# Interface substitutions in a minibinder against an SRPBCC domain protein

Target, a ligand-binding SRPBCC domain-containing protein from the Bacteroidota/Chlorobiota group (possibly one domain of it): MRILIKTKVAQNYRKVFQGFDINLFMKLKPPLVGLKVKRFDGCAKGDVVQVEINILGFKQQWTSLITEQVQNDNEIYFIDEGTVLPKPLKYWKHKHIIEKSVDSSIIIDDITYKSGSIFMDFLLFPAFFMQFFYRKPVYKSYFNN

Starting minibinder, 77 residues: SKALKKLSKLVKFLRKLKIIHAILFPAVVKQNKKRANDDDDDDEEDAKTIKKFGKQFVAFKRLLRALERLEERMKAQ

This is the structural model for those sequences.
Amino acid sequence: MRILIKTKVAQNYRKVFQGFDINLFMKLKPPLVGLKVKRFDGCAKGDVVQVEINILGFKQQWTSLITEQVQNDNEIYFIDEGTVLPKPLKYWKHKHIIEKSVDSSIIIDDITYKSGSIFMDFLLFPAFFMQFFYRKPVYKSYFNN
Amino acid sequence: SKALKKLSKLVKFLRKLKIIHAILFPAVVKQNKKRANDDDDDDEEDAKTIKKFGKQFVAFKRLLRALERLEERMKAQ
Repeated sequence: MRILIKTKVAQNYRKVFQGFDINLFMKLKPPLVGLKVKRFDGCAKGDVVQVEINILGFKQQWTSLITEQVQNDNEIYFIDEGTVLPKPLKYWKHKHIIEKSVDSSIIIDDITYKSGSIFMDFLLFPAFFMQFFYRKPVYKSYFNN
Repeated sequence: SKALKKLSKLVKFLRKLKIIHAILFPAVVKQNKKRANDDDDDDEEDAKTIKKFGKQFVAFKRLLRALERLEERMKAQ
């Protein structure tokens, strides 16, 4: 199942990328979901991010590996891929794209996930959609001048 | 039974998701209206996305209700 969410922010794309740190990561935490950061290396290829997620008493581990980072004159992106995923997830790929735009940037959250069942993927969709849609006002607050 | 235990865990998890969404969705709609004069491109696209999500959330609630009824029938056996 794929989720694609675009957010326009009034900031230069290189400065936006410099702001992708643990402070932003903590502000992007979904409301009503507990998040305990066990490891946060950064966004470079080979970096590891490890968290414990608490959904109203359901504690699960989530570990991602940053598998790719590309920077050029038009965009900066990095890809995180799940290496330890909470049940029922079996696949997680999140491409974080920061596109250069005139006087602004476009932050793109491009997520693909699978649970091994199209039916279960549909049941999980509202949770993941709201998680990433809720990022939009956070990005704007964080990066707009 | 094993199947009932798995179904009961799924129903419990989905109820927690329903509660989270019921709280968050009105806040997202309210925040979108508050910024209507801020960025026209994002505002229109956000409104379409919120409407699409609302339809999907109705479908999610219907499916959860069906699973709850199945759980009730299985418990009665």

The site centered on a largely helical, hydrophobic stretch of the target from F119 to P137, bordered by loop residues P31 and L56 and by lysines K8, K136 and K140. The binder covered it with two helices joined by an acidic loop. All structures and changes in binding were computed, not measured.

Each mutant was made from, and compared with, the best binder so far, termed the reference.

## Helix 2 and its target contacts

F60P replaced a helix 2 phenylalanine that rested on target L123 and P126. In this mutant, predicted binding was weaker than in the reference. No reliable pose emerged, but proline removes both the aromatic ring and a backbone hydrogen-bond donor, so it probably cost packing and helix stability.

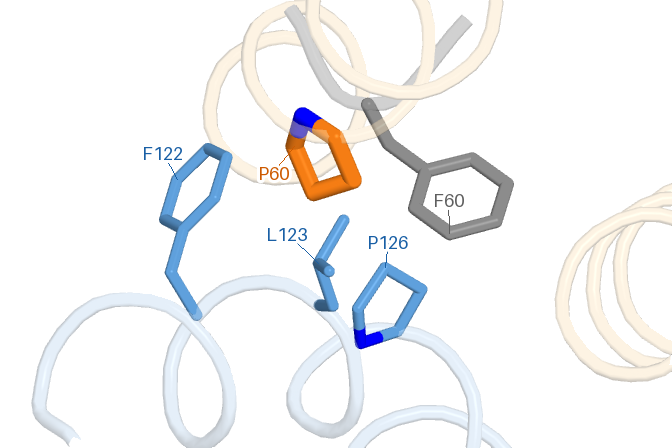
F60P overlaid on the reference pose, with the old side chain gray, the new one orange, and target F122, L123 and P126 blue. Dashes in these pictures mark polar contacts in a single prediction; a bond that most other predictions lack is treated as absent in the text.

D46E lengthened a helix 2 aspartate that formed a salt bridge with target K136. Computed binding worsened. The mutant could not be placed with confidence, leaving the cause unclear, although keeping the charge was evidently not enough.

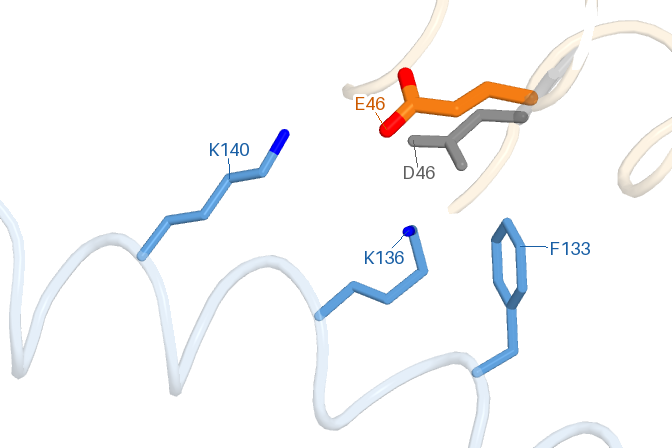
D46E overlaid on the reference pose, with target F133, K136 and K140.

## The binding face of helix 1

K16Q neutralized a lysine that lay against target L56 and hydrogen-bonded to its backbone. It appeared to have little effect on predicted binding and was not retained. Glutamine lost the hydrogen bond but touched target L56 and F58, which may have compensated.

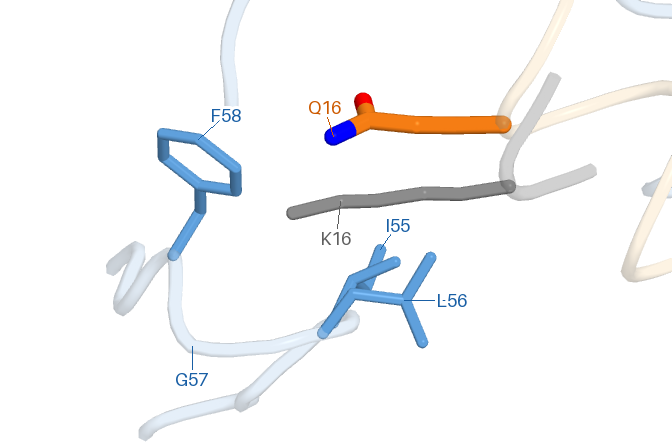
K16Q beside target I55, L56, G57 and F58.

V28I enlarged a valine seated against target M130, F133 and Y134. With this substitution, the reference was predicted to be outperformed, and V28I was carried forward. Isoleucine met the same three residues, so its extra carbon presumably filled this hydrophobic patch more completely.

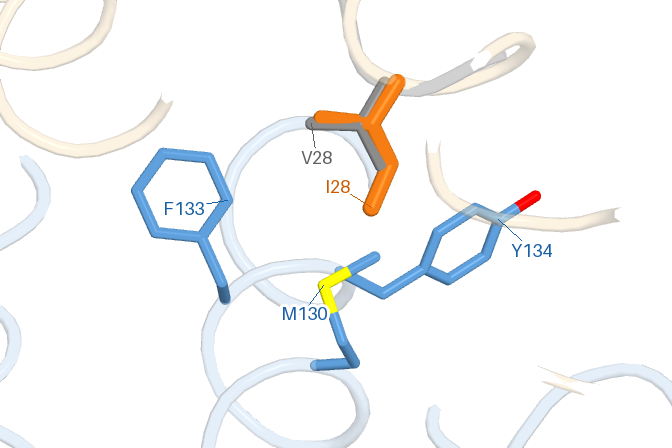
V28I with target M130, F133 and Y134.

K16R+L24F altered the lysine at target L56 and F58 together with a leucine that touched target P31. The pair underperformed the reference in the predictions. Both new side chains were bulkier and might have crowded the target loops, but no dependable pose was obtained and neither substitution was tested alone.

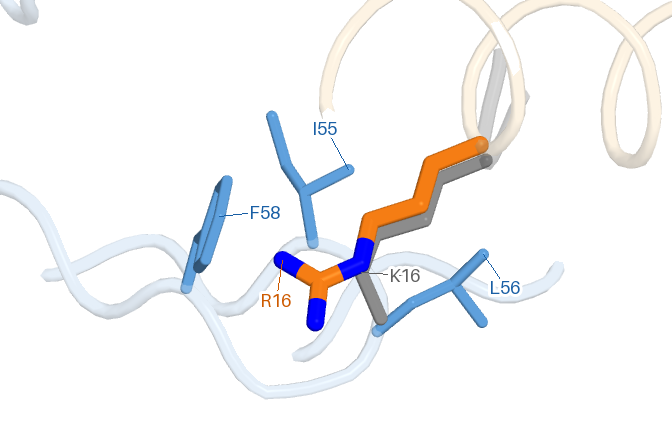
K16R, from the double mutant, near target I55, L56 and F58.

## The hydrophobic center and its flanks

Q31E+F53L changed a helix 1 glutamine lying on target P137 and a helix 2 phenylalanine lying on target P126, F129 and M130. Modelled binding was far stronger in this mutant, which became the reference. E31 touched target F133 as well as P137, and L53 met target F125, P126 and F129. Contacts also shifted along helix 1, where binder F13 exchanged target F58 for P88 and M120. The smaller leucine may have let the helices settle better, and glutamate may have suited the nearby target lysines, but this mutant did not separate the two effects.

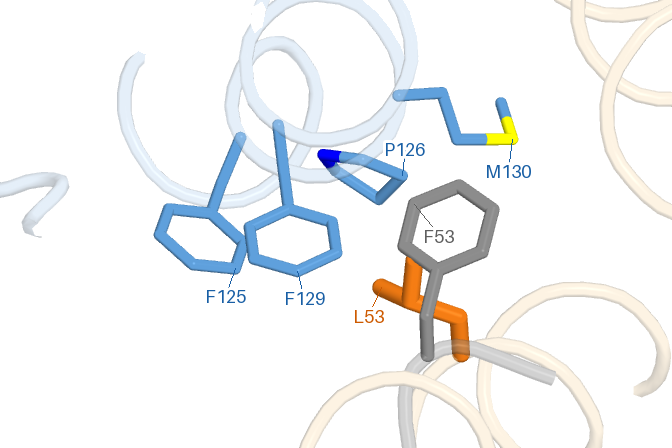
F53L, from the double mutant, with target F125, P126, F129 and M130.

F57I replaced a helix 2 phenylalanine that had no consistent contact with the target. Predicted binding improved, and the substitution was kept. I57 reached target M130, as did binder L53, suggesting that a compact aliphatic side chain fitted this part of the interface better than a ring.

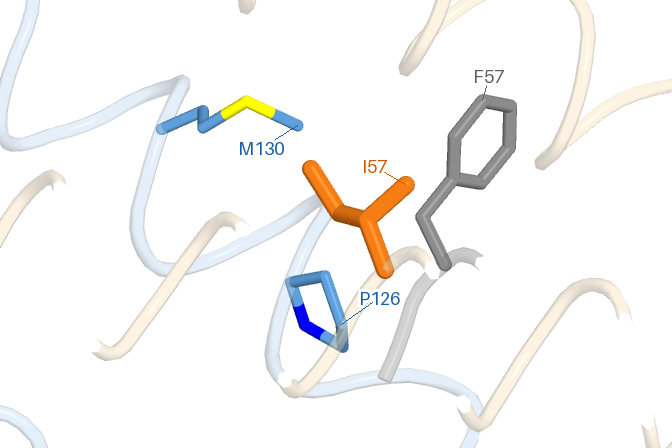
F57I with target P126 and M130.

D46P+L63I removed the aspartate that touched target F133 and paired with target K136, and also changed a helix 2 leucine on target F119 and L123. Together they appeared to leave computed binding about the same, and neither was adopted. P46 made no persistent contact, whereas I63 and binder A59 picked up target F122. The added packing may have offset the lost salt bridge.

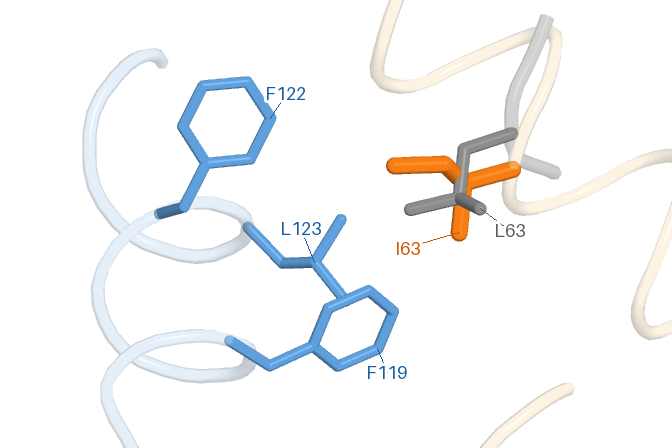
L63I, from the double mutant, with target F119, F122 and L123.

H21L replaced a helix 1 histidine nestled against target P126, A127 and M130. With this change made, the reference remained the better predicted binder. Leucine kept all three partners, so the contacts did not explain the loss; the flat shape or polarity of histidine may have mattered.

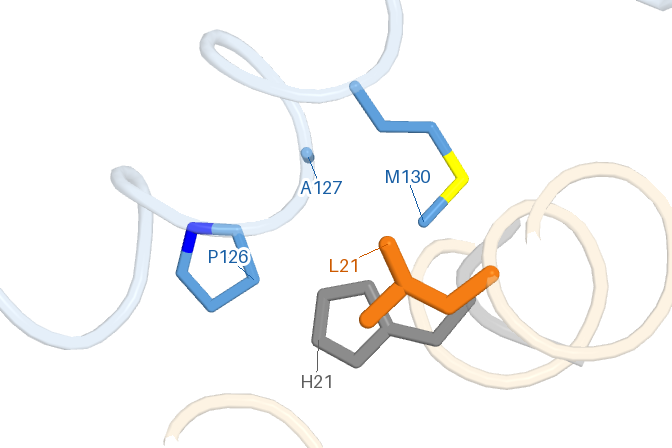
H21L with target P126, A127 and M130.

L53Y put a phenol ring in place of the leucine on target P126, F129 and M130. Its computed standing was far below that of the reference. Tyrosine touched only target F125 and F129, and binder H21 also lost target M130, as though the larger, more polar side chain could not occupy the leucine's seat.

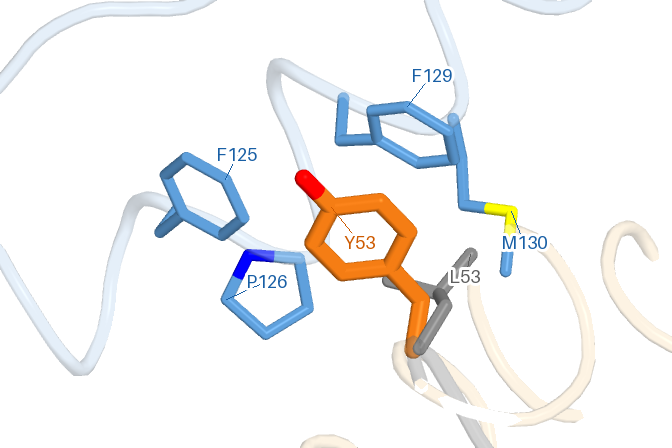
L53Y with target F125, P126, F129 and M130.

L53F returned the same leucine to the starting phenylalanine. In this mutant, modelled binding was weaker than in the reference. The three target partners were unchanged, pointing to a difference in fit. Because E31 remained, the result suggested that leucine had contributed to the gain from Q31E+F53L.

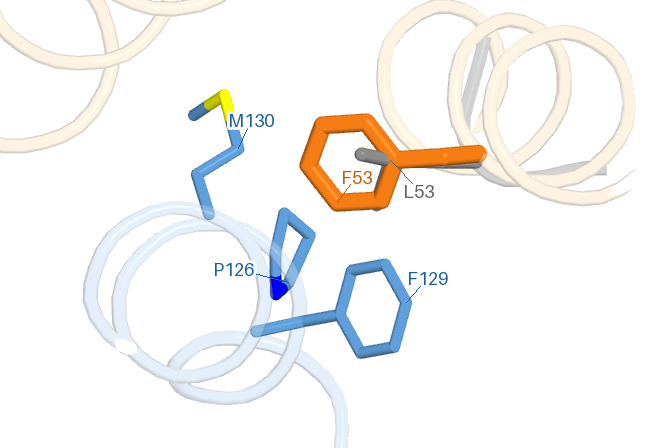
L53F with target P126, F129 and M130.

## The rim, the acidic loop and the adjoining core

I20Y enlarged a helix 1 isoleucine that only grazed target I55 and A127. Predicted binding held steady, and the reference was unchanged. Tyrosine lay against target L32, A127 and Q131 and hydrogen-bonded to the last, but the cost of stripping water from these polar groups may have cancelled the benefit.

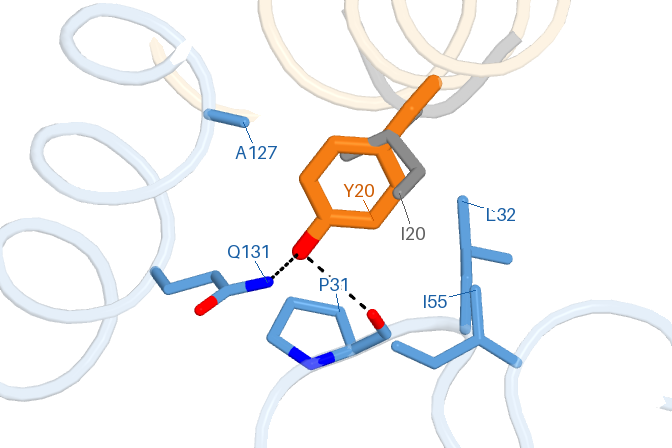
I20Y with target P31, L32, I55, A127 and Q131.

D40Y replaced a loop aspartate that formed a salt bridge with target K140. It appeared to make little difference to modelled binding and was set aside. Tyrosine merely brushed that lysine, so the bridge probably contributed little, perhaps because other acidic residues lay close by.

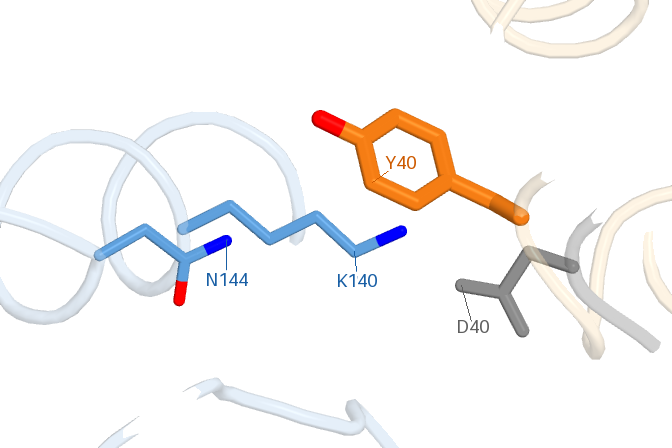
D40Y with target K140 and N144.

I23P introduced proline into helix 1, where isoleucine touched target L32. With this substitution, the reference was expected to be the better binder by far. Proline still met target L32, but the binder shifted, and its F13, L14 and H21 lost target L124, L123 and P126, respectively. Distortion of the helix was the likely cause.

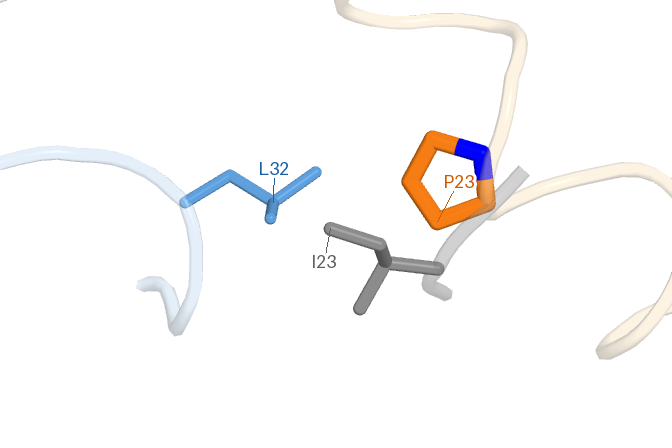
I23P with target L32.

L24Q+D43A changed a helix 1 leucine on target P31 and M130 and a helix 2 aspartate with no regular target partner. The pair outperformed the reference in predicted binding and was carried forward. Q24 kept target M130 and hydrogen-bonded to the backbone of target P31, while A43 remained without a stable contact. Binder L10 and F13 also gained target M120 and F58, respectively. An amide pairing with a loop carbonyl was a plausible source of the gain, although neither substitution was isolated.

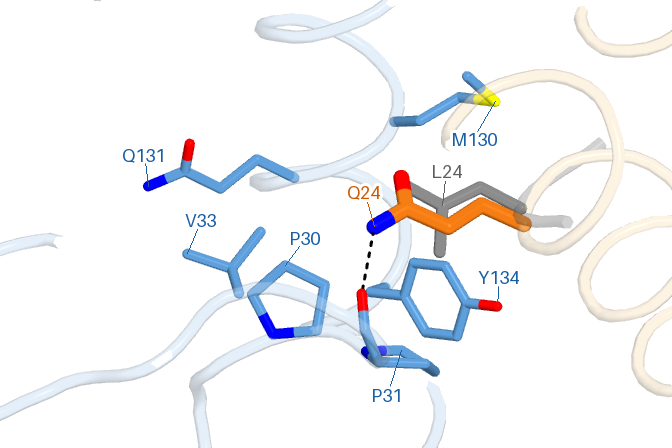
L24Q, from the double mutant, with target P30, P31, V33, M130, Q131 and Y134.

L53W exchanged the leucine on target P126, F129 and M130 for the largest aromatic side chain. In this mutant, predicted binding was far weaker than in the reference. Tryptophan kept those partners and added a hydrogen bond to the backbone of target P126, but binder H21 lost target M130, consistent with crowding at the center.

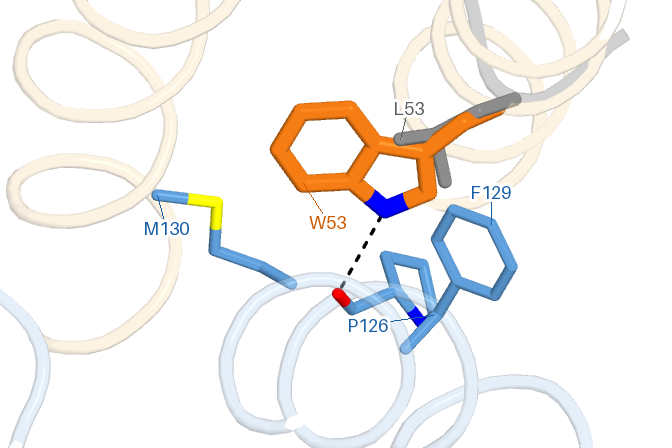
L53W with target P126, F129 and M130.

## The complete interface

The best design carried L24Q+V28I+Q31E+D43A+F53L+F57I. It was predicted to bind far better than the start, with a confidently modelled interface.

Final sequence: SKALKKLSKLVKFLRKLKIIHAIQFPAIVKENKKRANDDDDDAEEDAKTIKKLGKQIVAFKRLLRALERLEERMKAQ

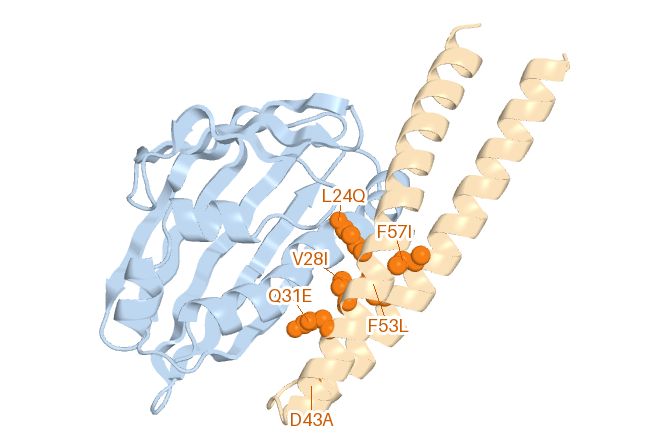
The final complex, with the target pale blue, the binder pale orange, and side chains that differ from the start as orange spheres.

The predictions favored a closely fitted aliphatic surface over target P126, F129, M130 and F133, supplied by binder I28, L53 and I57, with histidine preferred to leucine at position 21. Binder F13, L14, F60 and L63 extended the hydrophobic cover toward target F119, M120, L123 and L124. At the rim, the favored design placed Q24 against the target P31 backbone and E31 on target P137, although each was supported only as part of a pair. Binder D40, D41, D42 and D46 paired with the target lysines, with D40 apparently dispensable and aspartate preferred to glutamate at position 46.

The predictions disfavored aromatic residues at binder position 53, proline at helical positions 23 and 60, and the K16R+L24F combination. Extra contacts, even the hydrogen bonds made by binder Y20 and W53, did not by themselves improve predicted binding.